# A helical minibinder against a CopG domain protein

A phenylalanine is the only aromatic residue at this site on the ribbon-helix-helix CopG domain-containing protein from Acidobacteriota. It lies beside a short, glutamine-bearing loop and a helical face of leucines, valines and isoleucine, edged with charged residues.

Target sequence: MAILDTETTAISEADRAANRVCPVTVKLTQEEHRAVTEHAEELGQARSEWMRDVILRELQTSSNDPLLEEVVGIRLLLINVLRPLAGGQQIAAEAFDKLLEHVGTRKQEIVQKMVSARRT

The starting binder has 66 residues in two helices: SKFILAYLMMALSMLEEIMEYYEEKIEELESEEDPDEEEIEKSSTNLFIIEYIYSRTMRTVRQLQN

In silico complex, binder last:
């Protein structure tokens, strides 16, 4: 009737309240499994909780980072504006408008490369 | 992240100095008995560009502090 095994209970009170009921399975090599287990123990965290946090963090990072895009965009604007001005040049309003369009595209590409490089 | 904020604060400080330079240059040019209209326009365009970058940078700093 009632089964009381607190260590093997599939769903905790917090999991039930948060509706965490979808298991996900991965196959690891022995070395990979040991590394994951040791890392979670080092953190004092349950392995499943650590894995959940990592998965959710990766999904969040892969989505977008609009603040990082803005910082990269500002850097690109500074580079492309300060060099001509330091040389005593003027920047035409039309040239600046084209620069803004280029920076808008380029900053997204740069952030995408930063995210992709982490995976390789 | 605190390195990003430090970077942006340094950029703001530099941009403020550049804006002051162009503001003073324009005031000087406009006070001349025979103002050089072409040089005033060039300096005003550069000032506008620097002000745009400053405004954008300030907005990003405010977002980081929230």

Every statement about binding here comes from evaluating the interfaces of predicted structures, so both structures and outcomes are computed rather than measured. Each design is made from, and compared with, the best one so far, called the incumbent. All mutations are in the binder, and every residue cited with a number of 66 or higher belongs to the target.

## The second helix and the hydrophobic face

The first design carries Q63M, near the end of the binder's second helix, where Gln63 grazes target Leu67. The mutation is predicted to be tolerated, with no real change, and the starting design remains the incumbent. Methionine also only brushes Leu67, so its extra hydrophobic surface probably goes unused.

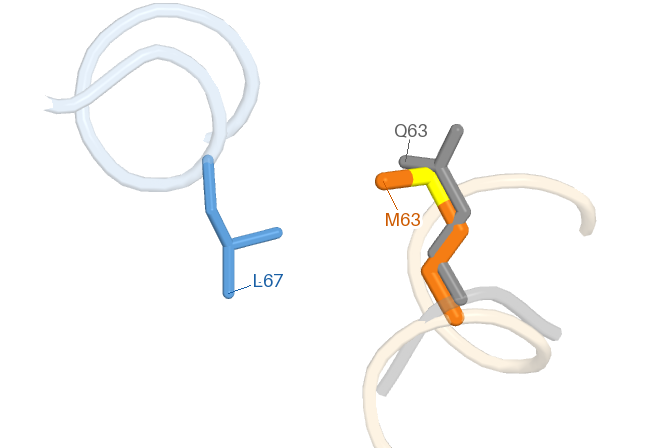
Q63M beside target Leu67, with the old side chain in gray, the new one in orange and the target residue in blue. In every panel, a dashed line is a polar contact in that particular model; a bond that most other predictions lack is treated as absent in the text.

I49Y replaces an isoleucine in the middle of the second helix that nestles among target Val81, Ile91 and Phe96. This is predicted to be severely damaging, and Ile49 stays. The mutant cannot be placed on the target with confidence. A plausible explanation is that the long, hydroxyl-tipped ring does not fit a space suited to a compact aliphatic group.

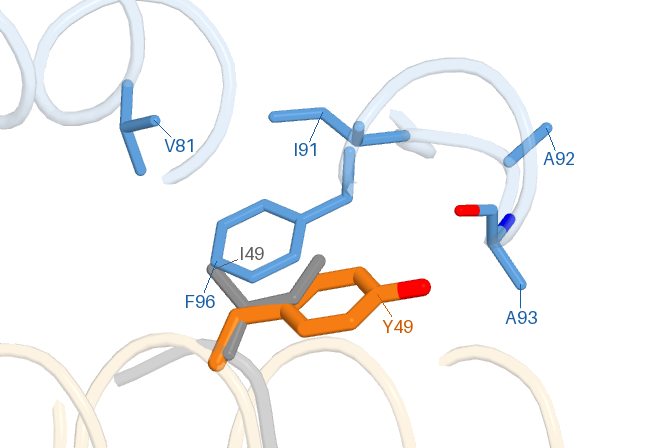
I49Y among target Val81, Ile91, Ala92, Ala93 and Phe96.

N46Q/T57Y/T60H enlarges binder Asn46, which rests on target Leu85, along with Thr57 and Thr60, which both meet target Ile74. The combination is predicted to be highly damaging and is dropped. No reliable bound arrangement emerges. The added bulk may hold the helices apart, though no single mutation can be blamed.

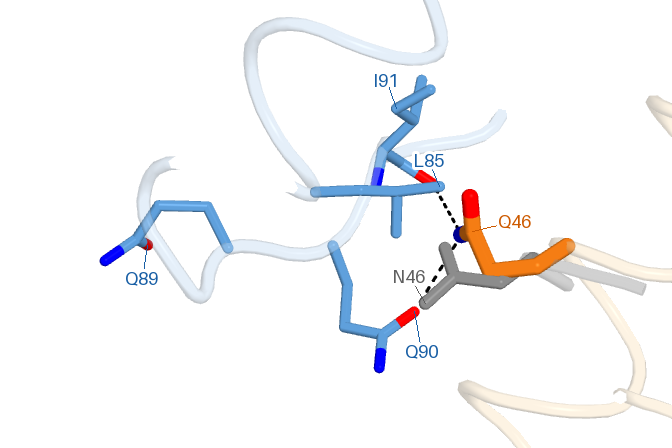
N46Q with target Leu85, Gln89, Gln90 and Ile91.

## The first helix and the flank around Leu78

Y7F removes the hydroxyl from binder Tyr7, which lies against target Arg75. The predicted effect is neutral, leaving the incumbent in place. Phenylalanine keeps the Arg75 contact, which suggests that the ring does the packing and the hydroxyl contributes little.

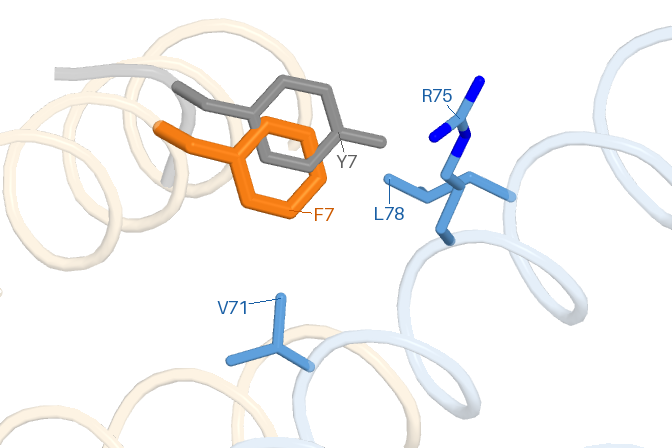
Y7F near target Val71, Arg75 and Leu78.

In A11V/M14N/Q63L, the residues replaced are Ala11, in light contact with target Leu78, Met14, seated on Leu82, and Gln63, at the edge of Leu67. Together the mutations are predicted to be damaging, and none is kept. The binder's position becomes uncertain. A polar asparagine could be a poor partner for leucine, or valine could crowd Leu78, but the design does not separate these possibilities.

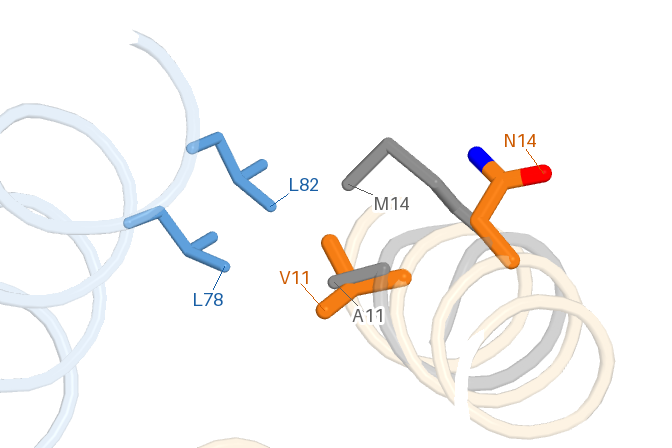
M14N and A11V opposite target Leu78 and Leu82.

M14L changes only the methionine that sits on target Leu82. Leucine is predicted to be tolerated but brings no gain, so Met14 is retained. The shorter side chain just reaches Leu82. Close packing here therefore seems dispensable, at least while the residue stays hydrophobic.

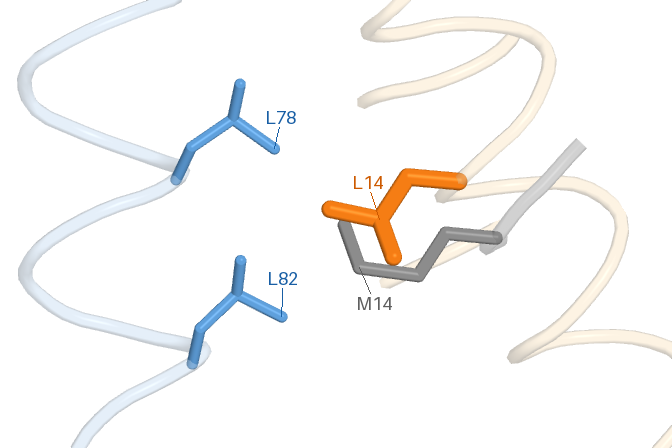
M14L alongside target Leu78 and Leu82.

Near the binder's N-terminus, I4W puts tryptophan in place of an isoleucine that contacts target Val71. The prediction is essentially unchanged, and so is the incumbent. Trp4 covers target Leu68 as well as Val71, while binder Gln63 settles onto Leu67. This end of the interface appears to have room for a large ring, but the added contacts bring no evident benefit.

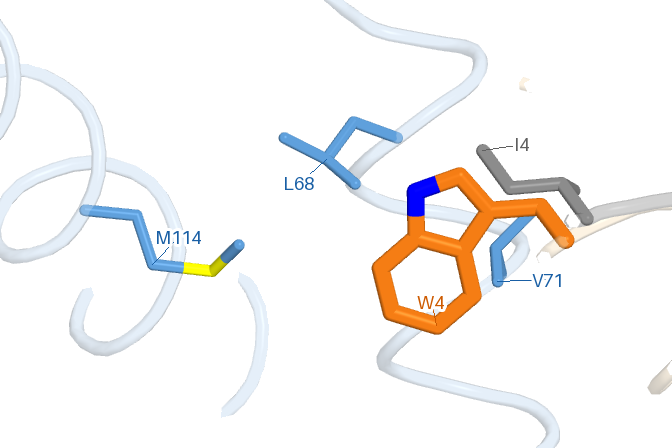
I4W with target Leu68, Val71 and Met114.

## The Glu70 end and the Gln90 loop

K42E/R56P/T57V alters three residues of the second helix. Lys42 leans on target Gln90, Arg56 forms a salt bridge with target Glu70 while lying near the like charge of Lys107, and Thr57 touches Ile74. The set is predicted to be severely damaging and is discarded. It gives no trustworthy model of the complex. Proline is a natural suspect because it interrupts a helix's backbone hydrogen bonds, but its effect is not isolated.

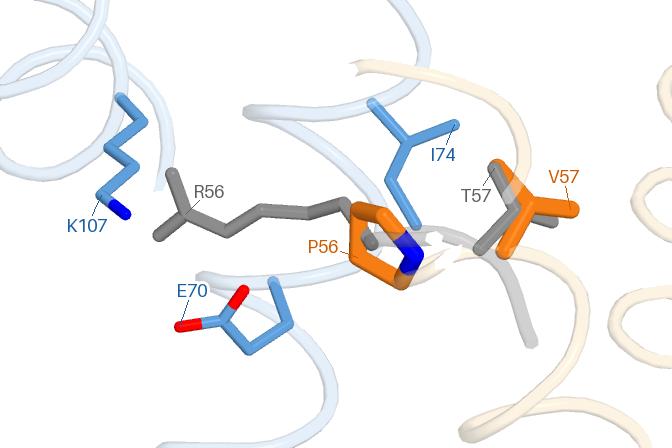
R56P and T57V near target Glu70, Ile74 and Lys107.

Y7F/E28D/L64A revisits Tyr7 on target Arg75, shortens Glu28, which has no lasting target contact, and trims Leu64, which meets Leu67. This design is predicted to be advantageous and becomes the incumbent, carrying all three mutations forward. Phe7 now touches target Val71 as well as Arg75, Ala64 still reaches Leu67, and binder Ile53 loses its contact with Leu78. Since Y7F alone is neutral, the gain probably involves the other mutations or the combination. A smaller residue at position 64 might let the binder settle differently.

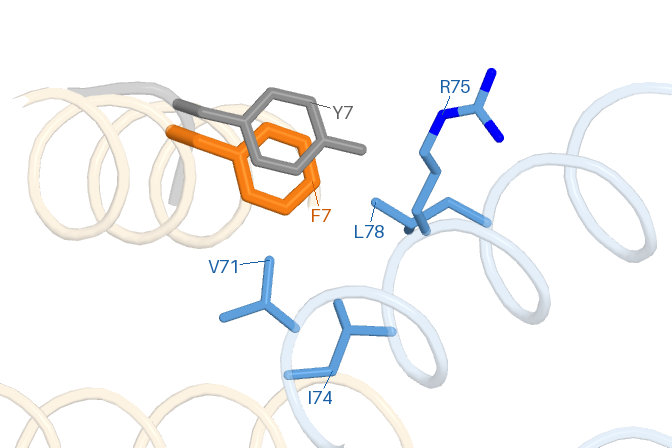
Y7F with target Val71, Ile74, Arg75 and Leu78.

K42G removes the lysine side chain that lies against Gln90 in the target's loop. The mutation is predicted to be strongly advantageous, and this design takes over as incumbent. Gly42 itself hardly meets Gln90, but binder Glu39 gains a hydrogen bond to that residue, and binder Asn46 gains one to the backbone of Gln89. Farther away, Phe7 picks up target Ile74. Glycine usually costs a helix some stability, so the likely compensation is that clearing the side chain lets the loop and binder fit more closely.

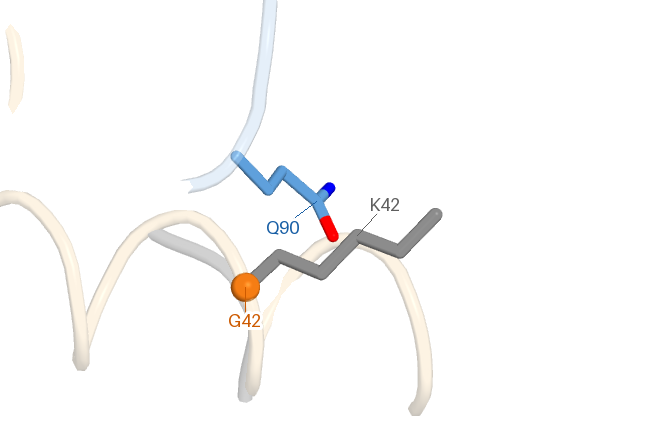
K42G next to target Gln90.

T60W introduces a large ring where binder Thr60 contacts target Ile74. The predicted effect is very damaging, and threonine is kept. Trp60 lies against target Leu67 and Glu70 and hydrogen bonds to the latter, while binder Tyr22 gains a contact with Leu85. These additions do not explain the loss, although the bulky indole may disturb how the helices sit together.

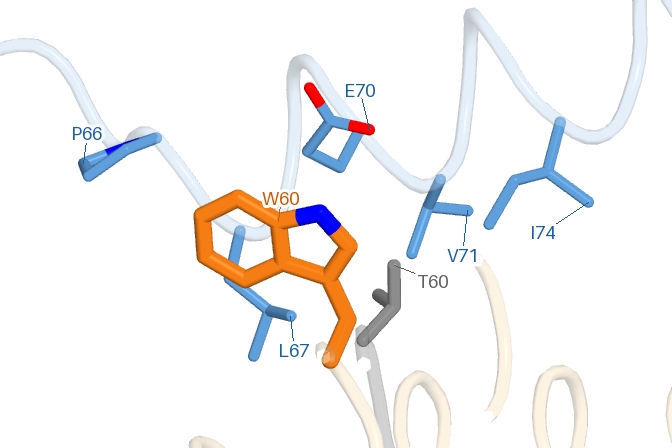
T60W among target Pro66, Leu67, Glu70, Val71 and Ile74.

Y52D/Q63M/Q65L replaces Tyr52, which covers target Phe96 and Leu100, Gln63, which now skims Leu67 and Glu70, and Gln65, which has no stable partner on the target. The three are predicted to be advantageous together and pass into the new incumbent. Met63 lies across target Pro66, Leu67 and Glu70. Asp52 keeps the Phe96 contact, and binder Arg56 moves onto Leu100, giving up both its Glu70 salt bridge and its proximity to Lys107. Binder Thr57 leaves Ile74. Better methionine packing and reduced charge repulsion could both help, but neither is isolated, and Q63M alone is neutral in the starting design.

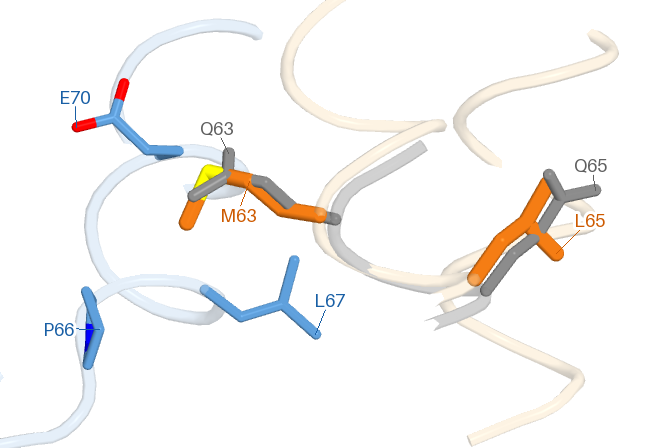
Q63M and Q65L with target Pro66, Leu67 and Glu70.

M10G/N46A/D52Y changes Met10, which makes no consistent target contact, and Asp52, which touches Phe96. It also truncates Asn46, which in this incumbent rests on target Leu85 and hydrogen bonds to the backbone of Gln89 and Ile91. The design is predicted to be damaging and is set aside. Ala46 keeps Leu85 but has no amide to bond with the loop. Tyr52 regains Leu100, binder Arg56 returns to Glu70 and the vicinity of Lys107, Thr57 recovers Ile74, and Ile53 loses Phe96. The missing hydrogen bonds are a plausible cause, though the restored tyrosine or a glycine within the first helix may contribute.

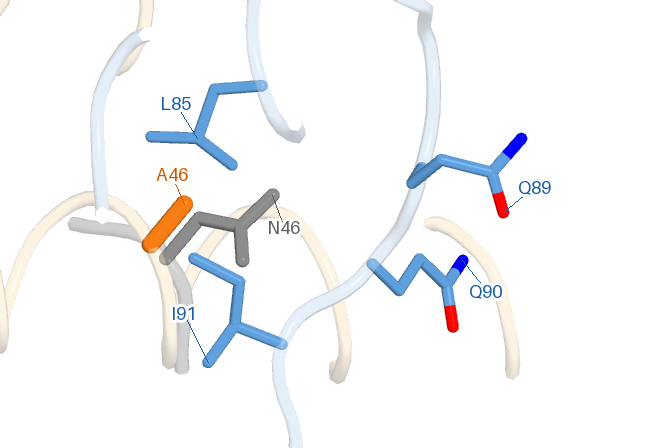
N46A facing target Leu85, Gln89, Gln90 and Ile91.

## The rim and centre of the interface

I18V/P35K/M58L involves Ile18, which grazes target Leu82, and two residues with no persistent target contact: Pro35 in the binder's loop and Met58 in its second helix. The set is predicted to be tolerated, without displacing the incumbent. Val18 still brushes Leu82, and binder Met14 loses a contact with Leu78. The peripheral location of these mutations probably explains why so little changes.

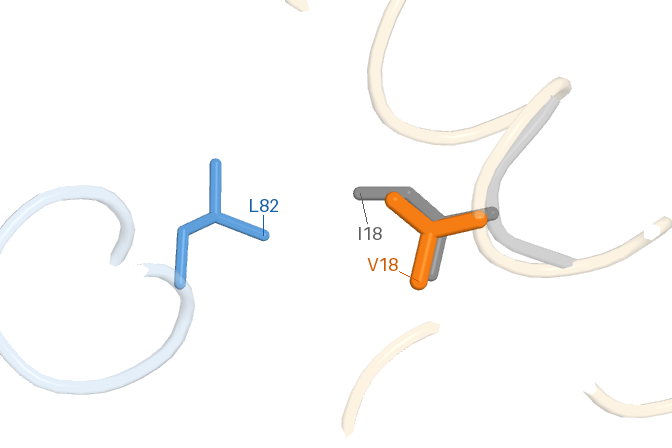
I18V near target Leu82.

L15M swaps the binder leucine lying on target Leu78 for a more flexible hydrophobic residue. In the prediction it makes no appreciable difference, and Leu15 stays. Met15 holds the same contact, while binder Ile53 regains Leu78 and Phe7 loses Ile74. This looks like an even exchange of nonpolar packing.

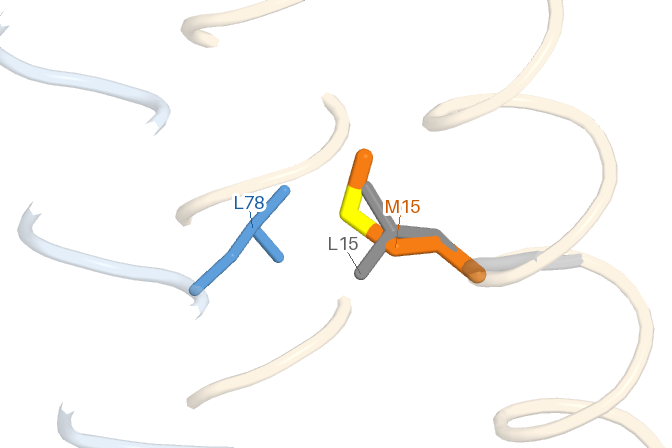
L15M beside target Leu78.

G42T/D52I/T60I places beta-branched residues at Gly42, just within reach of target Gln90, at Asp52, on Phe96, and at Thr60, which now rests on Glu70. The result is predicted to be strongly damaging, so the incumbent stands. Thr42 contacts and hydrogen bonds to Gln90, Ile52 stays on Phe96, and Ile60 spans Glu70 and Ile74. Binder Arg56 also reaches Ile74, but Phe7 loses it, Glu39 loses its bond to Gln90, and Thr45 parts from target Ala93. Crowding at positions 42 and 60 would agree with the earlier single mutations, although the individual costs are unknown.

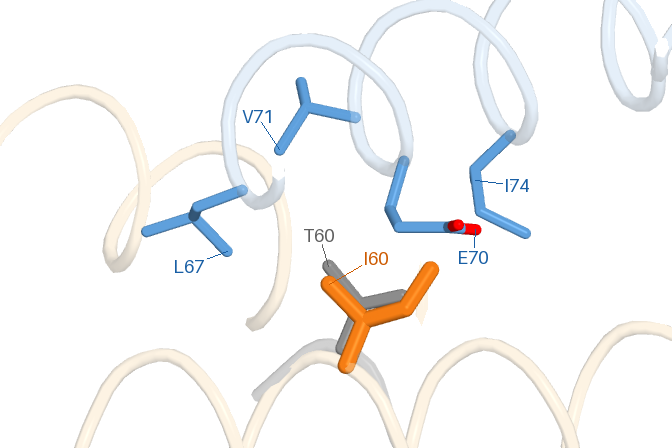
T60I with target Leu67, Glu70, Val71 and Ile74.

E39H replaces the binder glutamate that hydrogen bonds to target Gln90. Histidine is predicted to be tolerated, with no advantage, and is not adopted. It makes only glancing contact with Gln90. The hydrogen bond thus seems expendable and is unlikely to be the main reason for the predicted benefit of K42G.

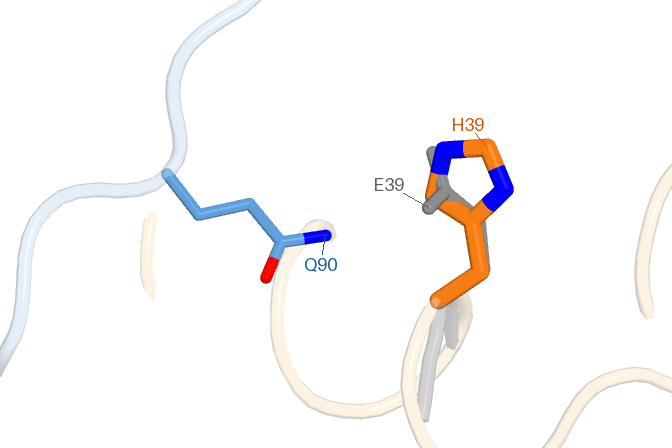
E39H next to target Gln90.

I49E puts a carboxylate where binder Ile49 sits among target Val81, Ile91 and Phe96. The predicted consequence is severely damaging, and isoleucine is retained. No dependable placement of this binder is found. Burying a charge among nonpolar side chains would strip it of water without supplying a partner. Taken with I49Y, this suggests that the pocket needs both a suitable size and a nonpolar surface.

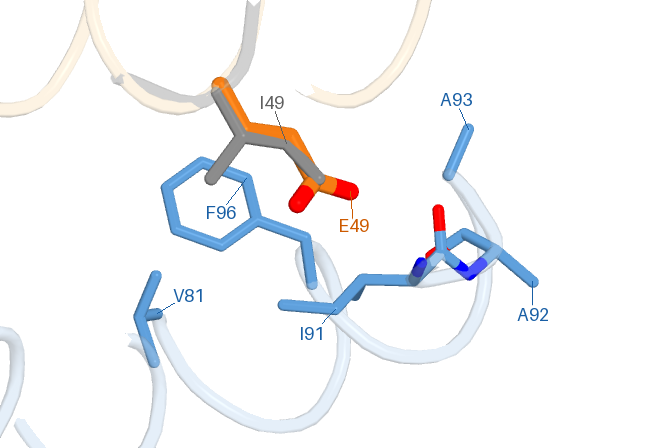
I49E, laid onto the earlier design's pose, with target Val81, Ile91, Ala92, Ala93 and Phe96.

N46S/I50L/D52M alters Asn46, with its Leu85 contact and its bonds to the target's loop backbone, Ile50, also on Leu85, and Asp52, on Phe96. These mutations are predicted to be damaging as a group and are not carried forward. Ser46 only skims Leu85, Gln90 and Ile91, and the backbone bonds disappear. Leu50 and Met52 keep their predecessors' partners. Binder Arg56 leaves Leu100 and again approaches Lys107, while Thr57 and Thr60 pick up Ile74. Serine is probably too short to bridge to the loop, but as with N46A, the loss of Asn46 cannot be separated from that of Asp52.

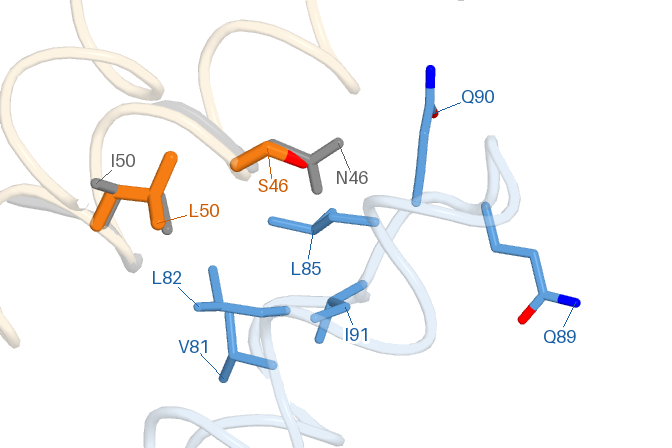
N46S and I50L with target Val81, Leu82, Leu85, Gln89, Gln90 and Ile91.

## The whole interface

The best design overall is the incumbent established by Y52D/Q63M/Q65L. It differs from the start by Y7F/E28D/K42G/Y52D/Q63M/L64A/Q65L, a set that is predicted to be strongly advantageous, and its interface is modelled with confidence.

Final sequence: SKFILAFLMMALSMLEEIMEYYEEKIEDLESEEDPDEEEIEGSSTNLFIIEDIYSRTMRTVRMALN

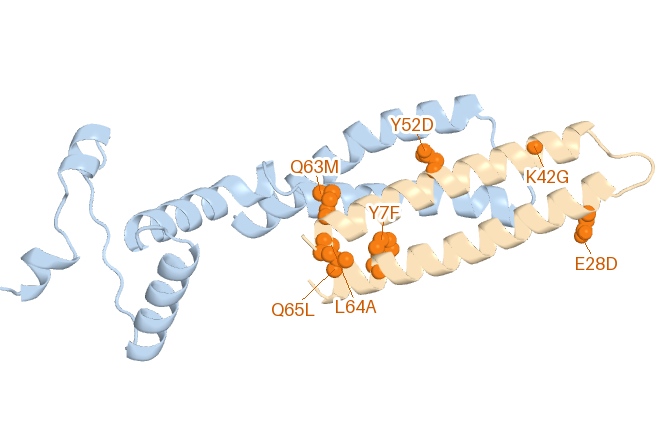
The final complex, with the target in pale blue, the binder in pale orange and side chains that differ from the start as orange spheres.

The predictions favor a binder that lays compact hydrophobic side chains along the target's nonpolar face. Binder Ile49, among target Val81, Ile91 and Phe96, is the clearest requirement. It is flanked by Ile50 on Leu85 and by Ile53 on Leu77, Val81 and Phe96. The first helix appears more permissive, accepting isoleucine or tryptophan at position 4, tyrosine or phenylalanine at 7, and leucine or methionine at 14 and 15.

At the target's loop, the predictions favor glycine at binder position 42. With less certainty, they favor an asparagine at 46 that can hydrogen bond to the backbone, while the bond from Glu39 appears optional. Met63 and Ala64 around target Leu67 also belong to the favored arrangement, as does Asp52 with Arg56 resting on target Leu100, though the evidence for these comes only from combined mutations.

The predictions argue against tyrosine or glutamate at binder position 49 and against added bulk at 60, where threonine is the preferred residue among those tried. Proline within the second helix is probably best avoided too. Extra contacts alone do not reliably improve predicted binding, and this target seems to prefer side chains small enough to let the helices and loop fit closely together.